# Design review: an antibody Fv against FAM136A

Target, protein FAM136A from Pterygota: MIQQQRQRIESAVTEMIDDMDKTHLRKMQNEMHLCAAKCCQDGTSSVDSVQRCVDRCSAPMTRAQNYVQHELGEFQGRLQRCVMQCNDDVKVKMPANPNEDQIAKYTDQFERCAIQCVDKHVGLIPSMMKTMKQVLSKGPDGIPQV

Starting Fv, numbered sequentially along its heavy (H:) and light (L:) chains: VH: QVQLQESGPGLVKPSETLSLTCTVSGFSLTDYYVHWVRQAPGKGLEWLGVISYVGLGAYNTPFTSRLTISVDTSKNQFSLKLSSVTAADTAVYYCARDYDTYFDHWGQGTLVTVSS VL: EIVLTQSPDFQSVTPKEKVTITCRASQSVFFNLHWYQQKPDQSPKLLIKHVSTLESGIPSRFSGSGSGTDFTLTINSLEAEDAATYYCQQELFFYLTFGQGTKLEIK

Backbone model:
């Protein structure tokens, strides 16, 4: 059961990242490389000056990548809290010395609650992606520093 | 055949960054999670963390500010960086495959000593 | 965080005796409780998965039982090669903990 739910989460996140790459991040990567190419067209500046120019070109992409990773961390935190609430709810109801039938009952309650947590949070990925795309569309200065 | 192999420098100076690599074979890092676990001399097992190839996972709470785990699926490599090390970070470092909440395969471990 | 507390920390045992090691979880871990054996200078080795299922190649003298928060590893007739440190372990959605370990020595 747990491994199956991990795979559901992994698949949904992979689809989101692929989508955001194709719609936003790949374009930013292209802009980074074009910026660096312009730095290298300078035939008169010092090696250090050209390298600093190139380094500045990567800052927007780095900021975007950090933002996406932060948002994934927040998503996982929300999912984890939901699952831990399931465990807490079962703990309150479980007797101190449960028999085998009681353990089976509360294990089933936990598993159903955990699956609902995954259903809910995976189902929110399209909304999360929409918000992240809006942030990424504002250009590098509009992306929160995380 | 499933294999995991840790590699990296055996000696690291205090305040520097410890870097280790786990090379896997016989399975894909897109199909199974691999974790870092360490063991200080004479002490118990201490879980460090896991990060999947899409960036999901967790670090053990004491390490959240110092630990970075990364995955390179094209090289079959699972890596660890631990910054600002002290003598307390001296340990044998293991990578282990998570099959279904349990570790079915372990690397042989690599000793890292933090010493001036 | 879910804490796993093993008992005892250390036990000196006679061959052919029955040995019992306990693991108590601070919250229910349901059936996601596993046991490892670690001999000196070796990597840990999976003994028992999901409370009571023996890993392939593990002798039948090892057994696991328990439920919810209280778990037991039993060695029915101790062999000399069973001198080792034993760990319980759980994981709930990426967060993983080990018990502190139980060292068995042969008298």
């Amino acid at each position: 059961m747990i491994q199956q739910q991990r795979q559901r989460i992994e698949s949904a996140v992979t689809e989101m990242i692929d989508d955001m790459d194709k719609t936003h991040l790949r374009k930013m990567q292209n802009e980074m490389h074009l910026c660096a190419a312009k730095c290298c067209q300078d035939g008169t500046s010092s090696v250090d000056s050209v390298q600093r120019c190139v380094d500045r070109c990567s800052a927007p992409m780095t900021r975007a990548q950090n933002y996406v990773q932060h948002e994934l961390g927040e998503f996982q935190g929300r999912l984890q809290r939901c699952v831990m609430q399931c465990n807490d709810d079962v703990k309150v109801k479980m007797p101190a010395n449960p028999n085998e039938d009681q353990i089976a009952k509360y294990t089933d309650q936990f598993e159903r609650c955990a699956i609902q947590c995954v259903d809910k949070h995976v189902g929110l990925i399209p909304s999360m992606m929409k918000t992240m795309k809006q942030v990424l569309s504002k250009g590098p200065d509009g992306i929160p520093q995380v | 055949q499933v294999q995991l192999q840790e590699s990296g420098p055996g000696l690291v100076k205090p305040s520097e960054t410890l870097s280790l690599t786990c090379t896997v074979s016989g399975f894909s890092l897109t199909d199974y999670y691999v974790h870092w676990v360490r063991q200080a001399p004479g002490k118990g097992l201490e879980w460090l963390g896991v990060i999947s190839y899409v960036g999901l996972g967790a670090y053990n709470t004491p390490f959240t500010s110092r630990l970075t785990i990364s995955v390179d699926t094209s090289k079959n490599q699972f890596s660890l960086k631990l910054s600002s090390v002290t003598a307390a970070d001296t340990a044998v470092y293991y990578c282990a495959r998570d099959y279904d909440t349990y570790f079915d395969h372990w690397g042989q471990g690599t000793l890292v000593t933090v010493s001036s | 965080e879910i804490v796993l507390t093993q008992s005892p920390d250390f036990q000196s045992v006679t061959p052919k005796e029955k040995v019992t090691i306990t693991c108590r979880a601070s919250q229910s871990v349901f059936f996601n409780l596993h046991w490892y054996q670690q001999k000196p200078d070796q990597s840990p080795k999976l003994l028992i998965k999901h409370v009571s299922t023996l890993e392939s190649g593990i002798p039948s003298r090892f057994s696991g039982s328990g439920s919810g928060t209280d778990f037991t590893l039993t060695i029915n007739s101790l062999e000399a090669e069973d001198a080792a440190t034993y760990y319980c372990q759980q994981e709930l959605f990426f967060y993983l903990t080990f018990g502190q370990g139980t060292k068995l020595e042969i008298k």

All structures and binding effects here are computed predictions that await experimental confirmation.

## 1. H:Gly55 to Ser

Against the starting Fv, which is the initial working design, H:Gly55 to Ser likely loses on binding. This CDR-H2 glycine makes a backbone hydrogen bond to Gln69 (target residues carry no prefix). The serine mutant cannot be placed reliably on the target, so the fate of that bond is unknown. Glycine stays.

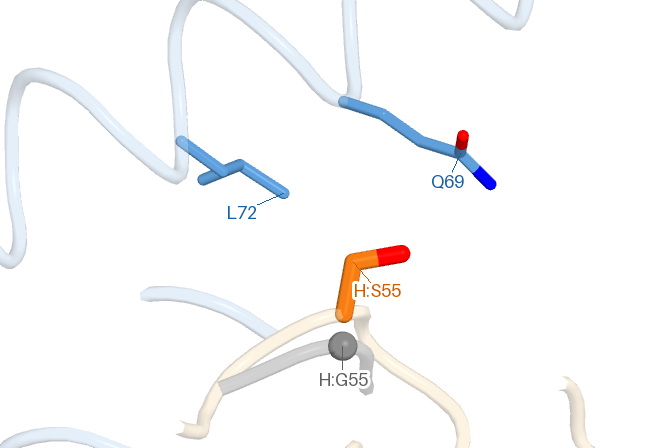
H:Gly55 to Ser, with the old residue gray, the new one orange, and target Gln69 and Leu72 blue. Dashes in these pictures mark polar contacts in a single prediction; the description keeps to bonds found in a majority of the models.

## 2. H:Gly55 to His

The H:Gly55 to His mutant, set against the working design, is a weaker predicted binder. No dependable pose emerges to compare with glycine's bond to Gln69. Histidine, like serine, may be too polar for this spot, and it is dropped.

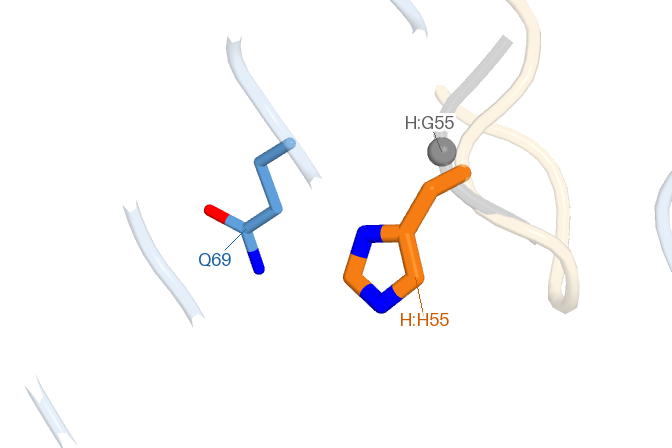
H:Gly55 to His beside target Gln69.

## 3. H:Tyr99 to Leu

Versus the working design, the H:Tyr99 to Leu mutant is probably the weaker binder. This CDR-H3 tyrosine has no consistent target contact and the mutant's placement is uncertain, so contacts do not explain the loss. The ring, which may support the loop, is retained.

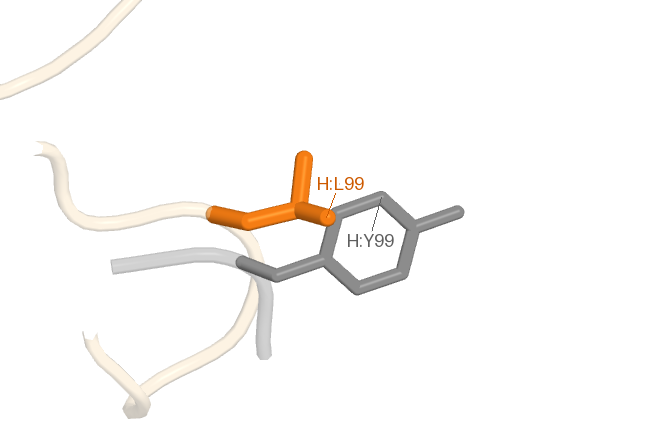
H:Tyr99 to Leu, with no target residue near enough to draw.

## 4. H:Asp100 to Gly

H:Asp100 to Gly likely loses to the working design on binding. The CDR-H3 aspartate only grazes Gln3, and the mutant has no clear binding mode. Glycine may loosen the loop or remove a useful charge. Aspartate stays.

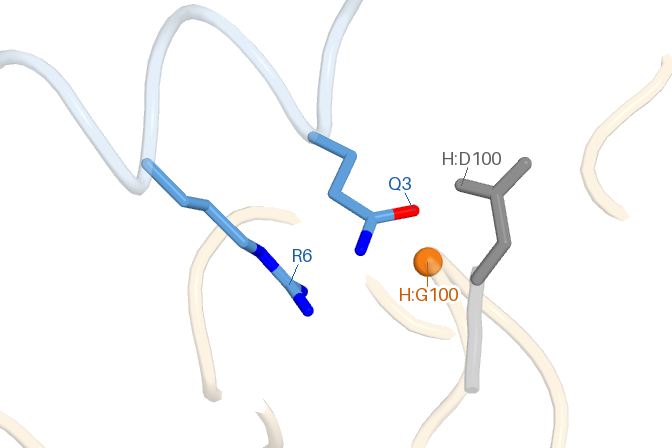
H:Asp100 to Gly near target Gln3 and Arg6.

## 5. L:Phe93 to Pro

The L:Phe93 to Pro mutant is predicted to bind about as well as the working design. In CDR-L3, phenylalanine lies against Ile2, Gln5, Ile9, Val83 and Val118. Proline keeps only Val83, which neighboring L:Leu92 stops touching. The contacts do not explain the tie, though proline's rigidity might offset the lost packing. The edit is not adopted.

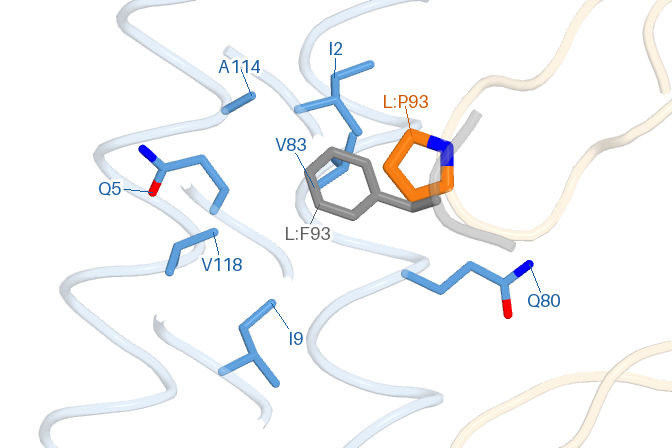
L:Phe93 to Pro among target residues including Ile2, Gln5, Ile9, Val83 and Val118.

## 6. H:Asp100 to Ile

Versus the working design, the H:Asp100 to Ile mutant is probably much the weaker binder, and is discarded. Its pose is unresolved, and aspartate's marginal contact with Gln3 hardly accounts for the drop. Since glycine also loses, the carboxylate may matter, perhaps by organizing the loop or complementing nearby Arg6.

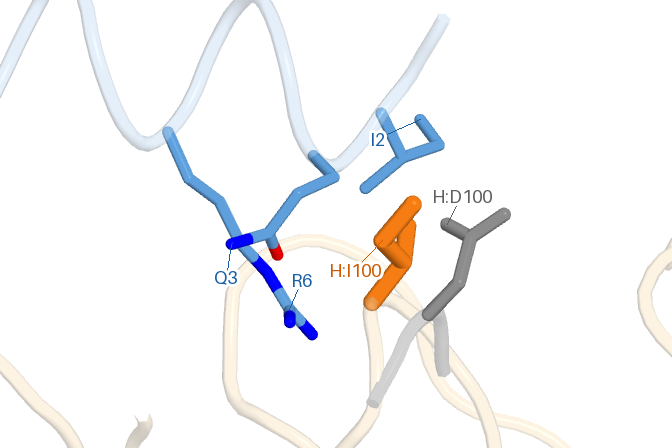
H:Asp100 to Ile, overlaid on the earlier design's pose, near target Ile2, Gln3 and Arg6.

## 7. H:Gly55 to Tyr

Against the working design, H:Gly55 to Tyr likely wins on binding. The backbone hydrogen bond to Gln69 gives way to packing against Val68, Gln69 and Leu72, while H:Leu56 picks up Gln76. Tyrosine's broad ring plausibly covers this partly hydrophobic helix face in a way that the smaller serine and histidine cannot. This mutant becomes the working design.

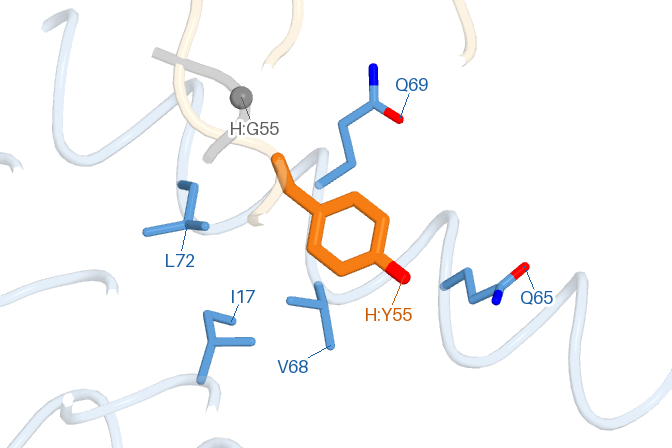
H:Gly55 to Tyr with target Ile17, Gln65, Val68, Gln69 and Leu72.

## 8. L:Phe94 to Tyr

The L:Phe94 to Tyr mutant, set against the working design, is a far weaker predicted binder. The CDR-L3 ring still rests on Arg6 and adds Gln76. Elsewhere, gains include a hydrogen bond from H:Tyr53 to Thr14, but H:Val54 loses Ile17 and L:Tyr95 loses Gln80. This mixed exchange does not explain so large a drop; stripping water from the added hydroxyl is one possible cost. Phenylalanine stays.

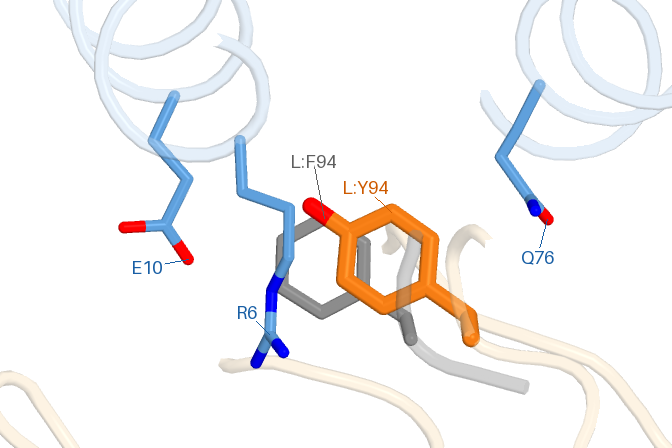
L:Phe94 to Tyr with target Arg6, Glu10 and Gln76.

## 9. L:Phe93 to Thr

Versus the working design, the L:Phe93 to Thr mutant probably binds far more weakly. Phenylalanine now nestles among Ile2, Gln5, Ile9, Leu79, Val83 and Val118, whereas the mutant cannot be positioned with confidence. Small, polar threonine may surrender this mostly hydrophobic packing without the backbone restraint that proline offers. The edit is dropped.

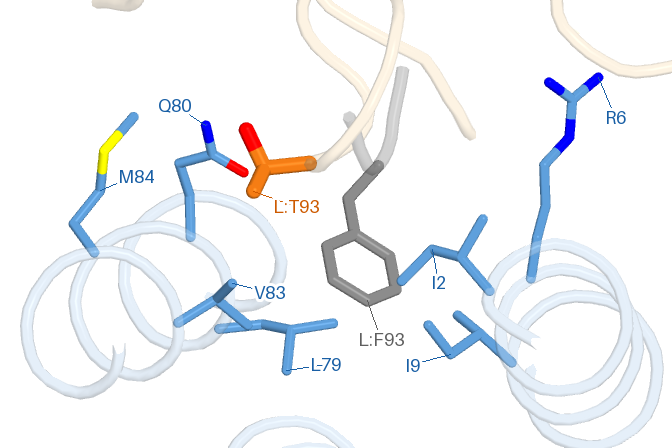
L:Phe93 to Thr, overlaid on the earlier design's pose, near target Ile2, Ile9, Leu79 and Val83.

## 10. H:Asp98 to Ser

Against the working design, H:Asp98 to Ser likely loses heavily on binding. This CDR-H3 aspartate forms a salt bridge with Arg6. The mutant yields no trustworthy pose, but neutral serine cannot replace the charge pairing, which is the probable cause. Aspartate is kept.

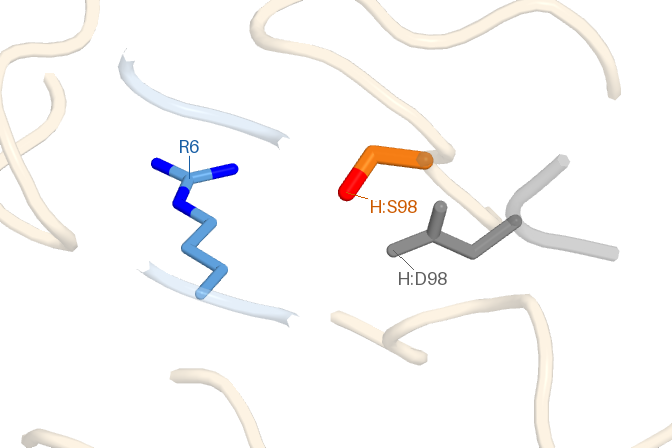
H:Asp98 to Ser beside target Arg6.

## 11. L:Leu92 to Thr

The L:Leu92 to Thr mutant is modelled as a much weaker binder than the working design. The CDR-L3 leucine sits against Val83; threonine meets Met84 instead. Across the interface, H:Val54 loses Ile17, H:Tyr55 loses Val68 and H:Leu56 loses Gln76. The shorter, more polar side chain may therefore alter how the whole Fv sits. Leucine stays.

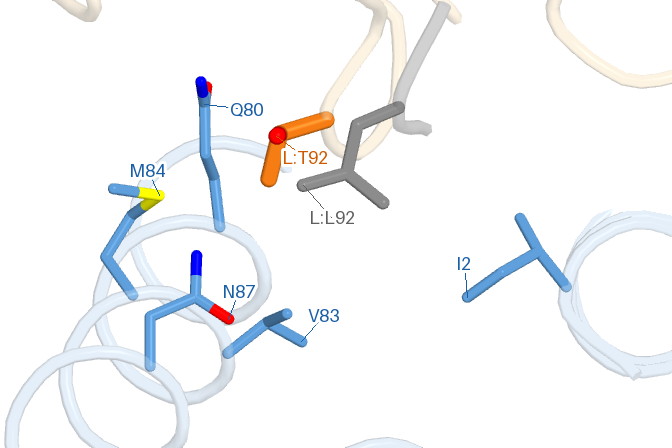
L:Leu92 to Thr with target Ile2, Gln80, Val83, Met84 and Asn87.

## 12. H:Leu56 to Val

Versus the working design, the H:Leu56 to Val mutant is probably the weaker binder by far. Leucine reaches from CDR-H2 to Ile9, Glu10, Val13 and Gln76; the mutant's arrangement is uncertain. Valine is also hydrophobic but is shorter and branches closer to the backbone, suggesting that reach and shape matter here. Leucine is retained.

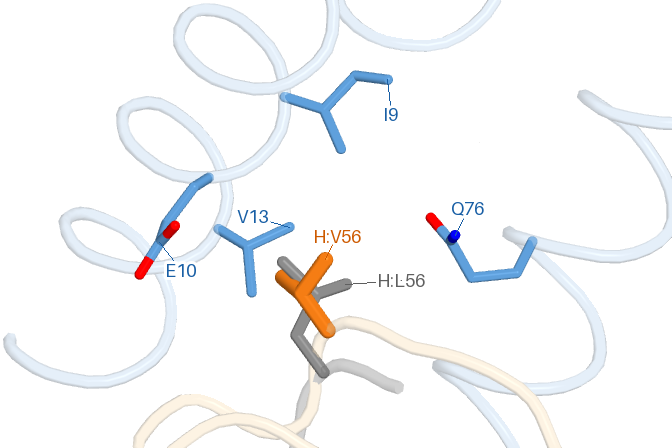
H:Leu56 to Val with target Ile9, Glu10, Val13 and Gln76.

## 13. H:Asp98 to Tyr

H:Asp98 to Tyr likely loses to the working design on binding by a wide margin. The acid that pairs with Arg6 is gone, and no convincing pose results. Small serine and bulky tyrosine both fare poorly, which points to charge more than size. Aspartate again stays.

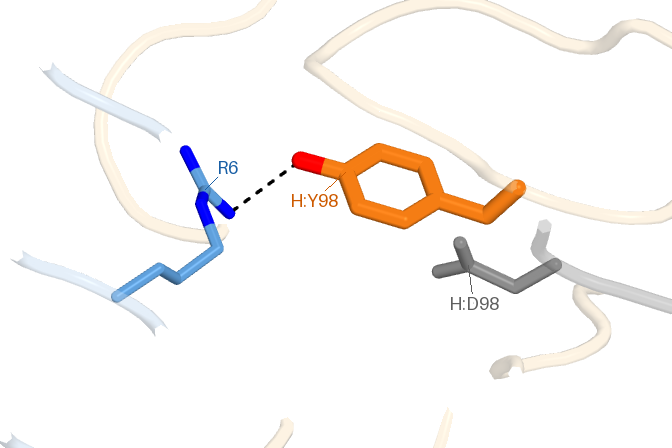
H:Asp98 to Tyr beside target Arg6.

## 14. H:Tyr33 to Glu

The H:Tyr33 to Glu mutant, set against the working design, is expected to bind more weakly. The CDR-H1 tyrosine leans on Glu10 and hydrogen-bonds to it. Glutamate gains a salt bridge with Arg6 but brings its negative charge close to Glu10. Among other shifts, H:Tyr53 bonds to Thr14, while H:Tyr55 loses Val68 and H:Leu56 loses Glu10. Repulsion and the missing ring plausibly outweigh the gains, and tyrosine is kept.

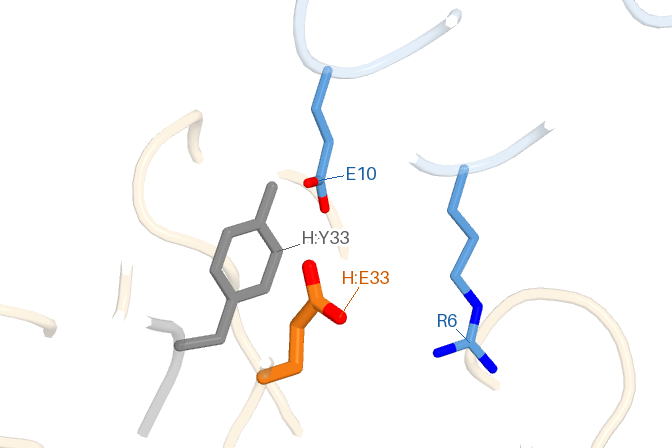
H:Tyr33 to Glu with target Arg6 and Glu10.

## 15. L:Gln27 to Pro

Versus the working design, the L:Gln27 to Pro mutant is probably much the stronger binder. Proline keeps this CDR-L1 position against Met84 and Asn87 but gives up glutamine's hydrogen bond to Asn87. Gln76 leaves H:Leu56, gaining a hydrogen bond with the L:Phe93 backbone and contact with L:Tyr95. Proline may hold the loop in a shape that seats the light chain better. This mutant becomes the working design.

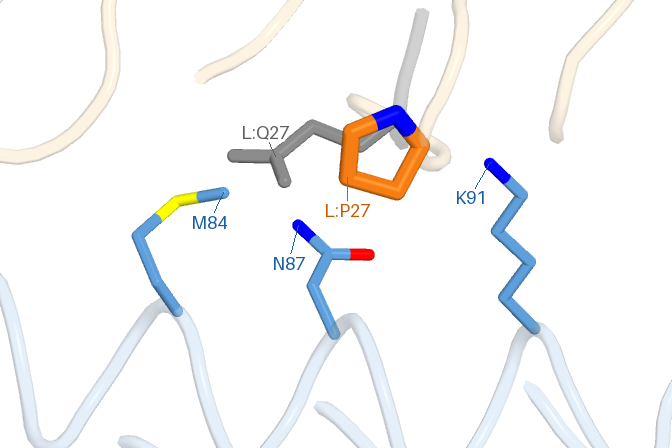
L:Gln27 to Pro with target Met84, Asn87 and Lys91.

## 16. L:Pro27 to Trp

Against the working design, L:Pro27 to Trp likely loses on binding. Tryptophan keeps Asn87 and trades Met84 for Phe110. H:Leu56 regains Gln76, but L:Ser28 loses its backbone hydrogen bond to Asn87. This fits the idea that loop shape matters more here than bulk. Proline stays.

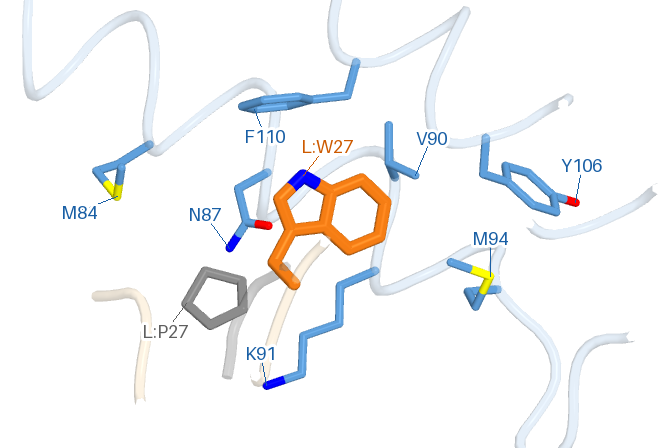
L:Pro27 to Trp with target residues including Met84, Asn87 and Phe110.

## The final design and what the target favors

The best design carries H:Gly55 to Tyr and L:Gln27 to Pro. It is predicted to bind far better than the starting Fv, with a confidently modelled interface.

Final sequence: VH: QVQLQESGPGLVKPSETLSLTCTVSGFSLTDYYVHWVRQAPGKGLEWLGVISYVYLGAYNTPFTSRLTISVDTSKNQFSLKLSSVTAADTAVYYCARDYDTYFDHWGQGTLVTVSS VL: EIVLTQSPDFQSVTPKEKVTITCRASPSVFFNLHWYQQKPDQSPKLLIKHVSTLESGIPSRFSGSGSGTDFTLTINSLEAEDAATYYCQQELFFYLTFGQGTKLEIK

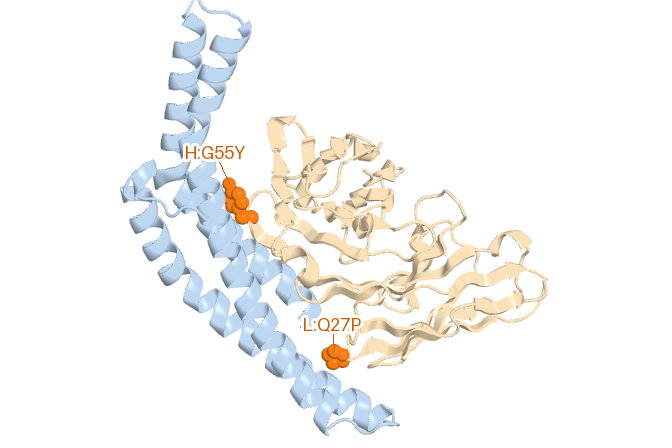
The final complex, with the target pale blue, the binder pale orange, and the edited H:Tyr55 and L:Pro27 side chains as orange spheres.

The predictions favor acidic partners for Arg6: H:Asp98, together with the untested L:Glu91. Beside Glu10, they prefer neutral, hydrogen-bonding H:Tyr33 to another acid.

On the helices' hydrophobic surfaces, they favor a large aromatic at H:55 and leucine's reach at H:56 and L:92. Phenylalanine suits L:93, although proline ties with it in the starting Fv. Near Met84 and Asn87, proline is preferred at L:27, probably for its rigidity.

They argue against serine or histidine at H:55, valine at H:56, threonine at L:92 or L:93, a hydroxyl on L:Phe94, and neutralizing H:Asp98. H:Tyr99 and H:Asp100 also appear worth keeping, despite having little direct contact with the target.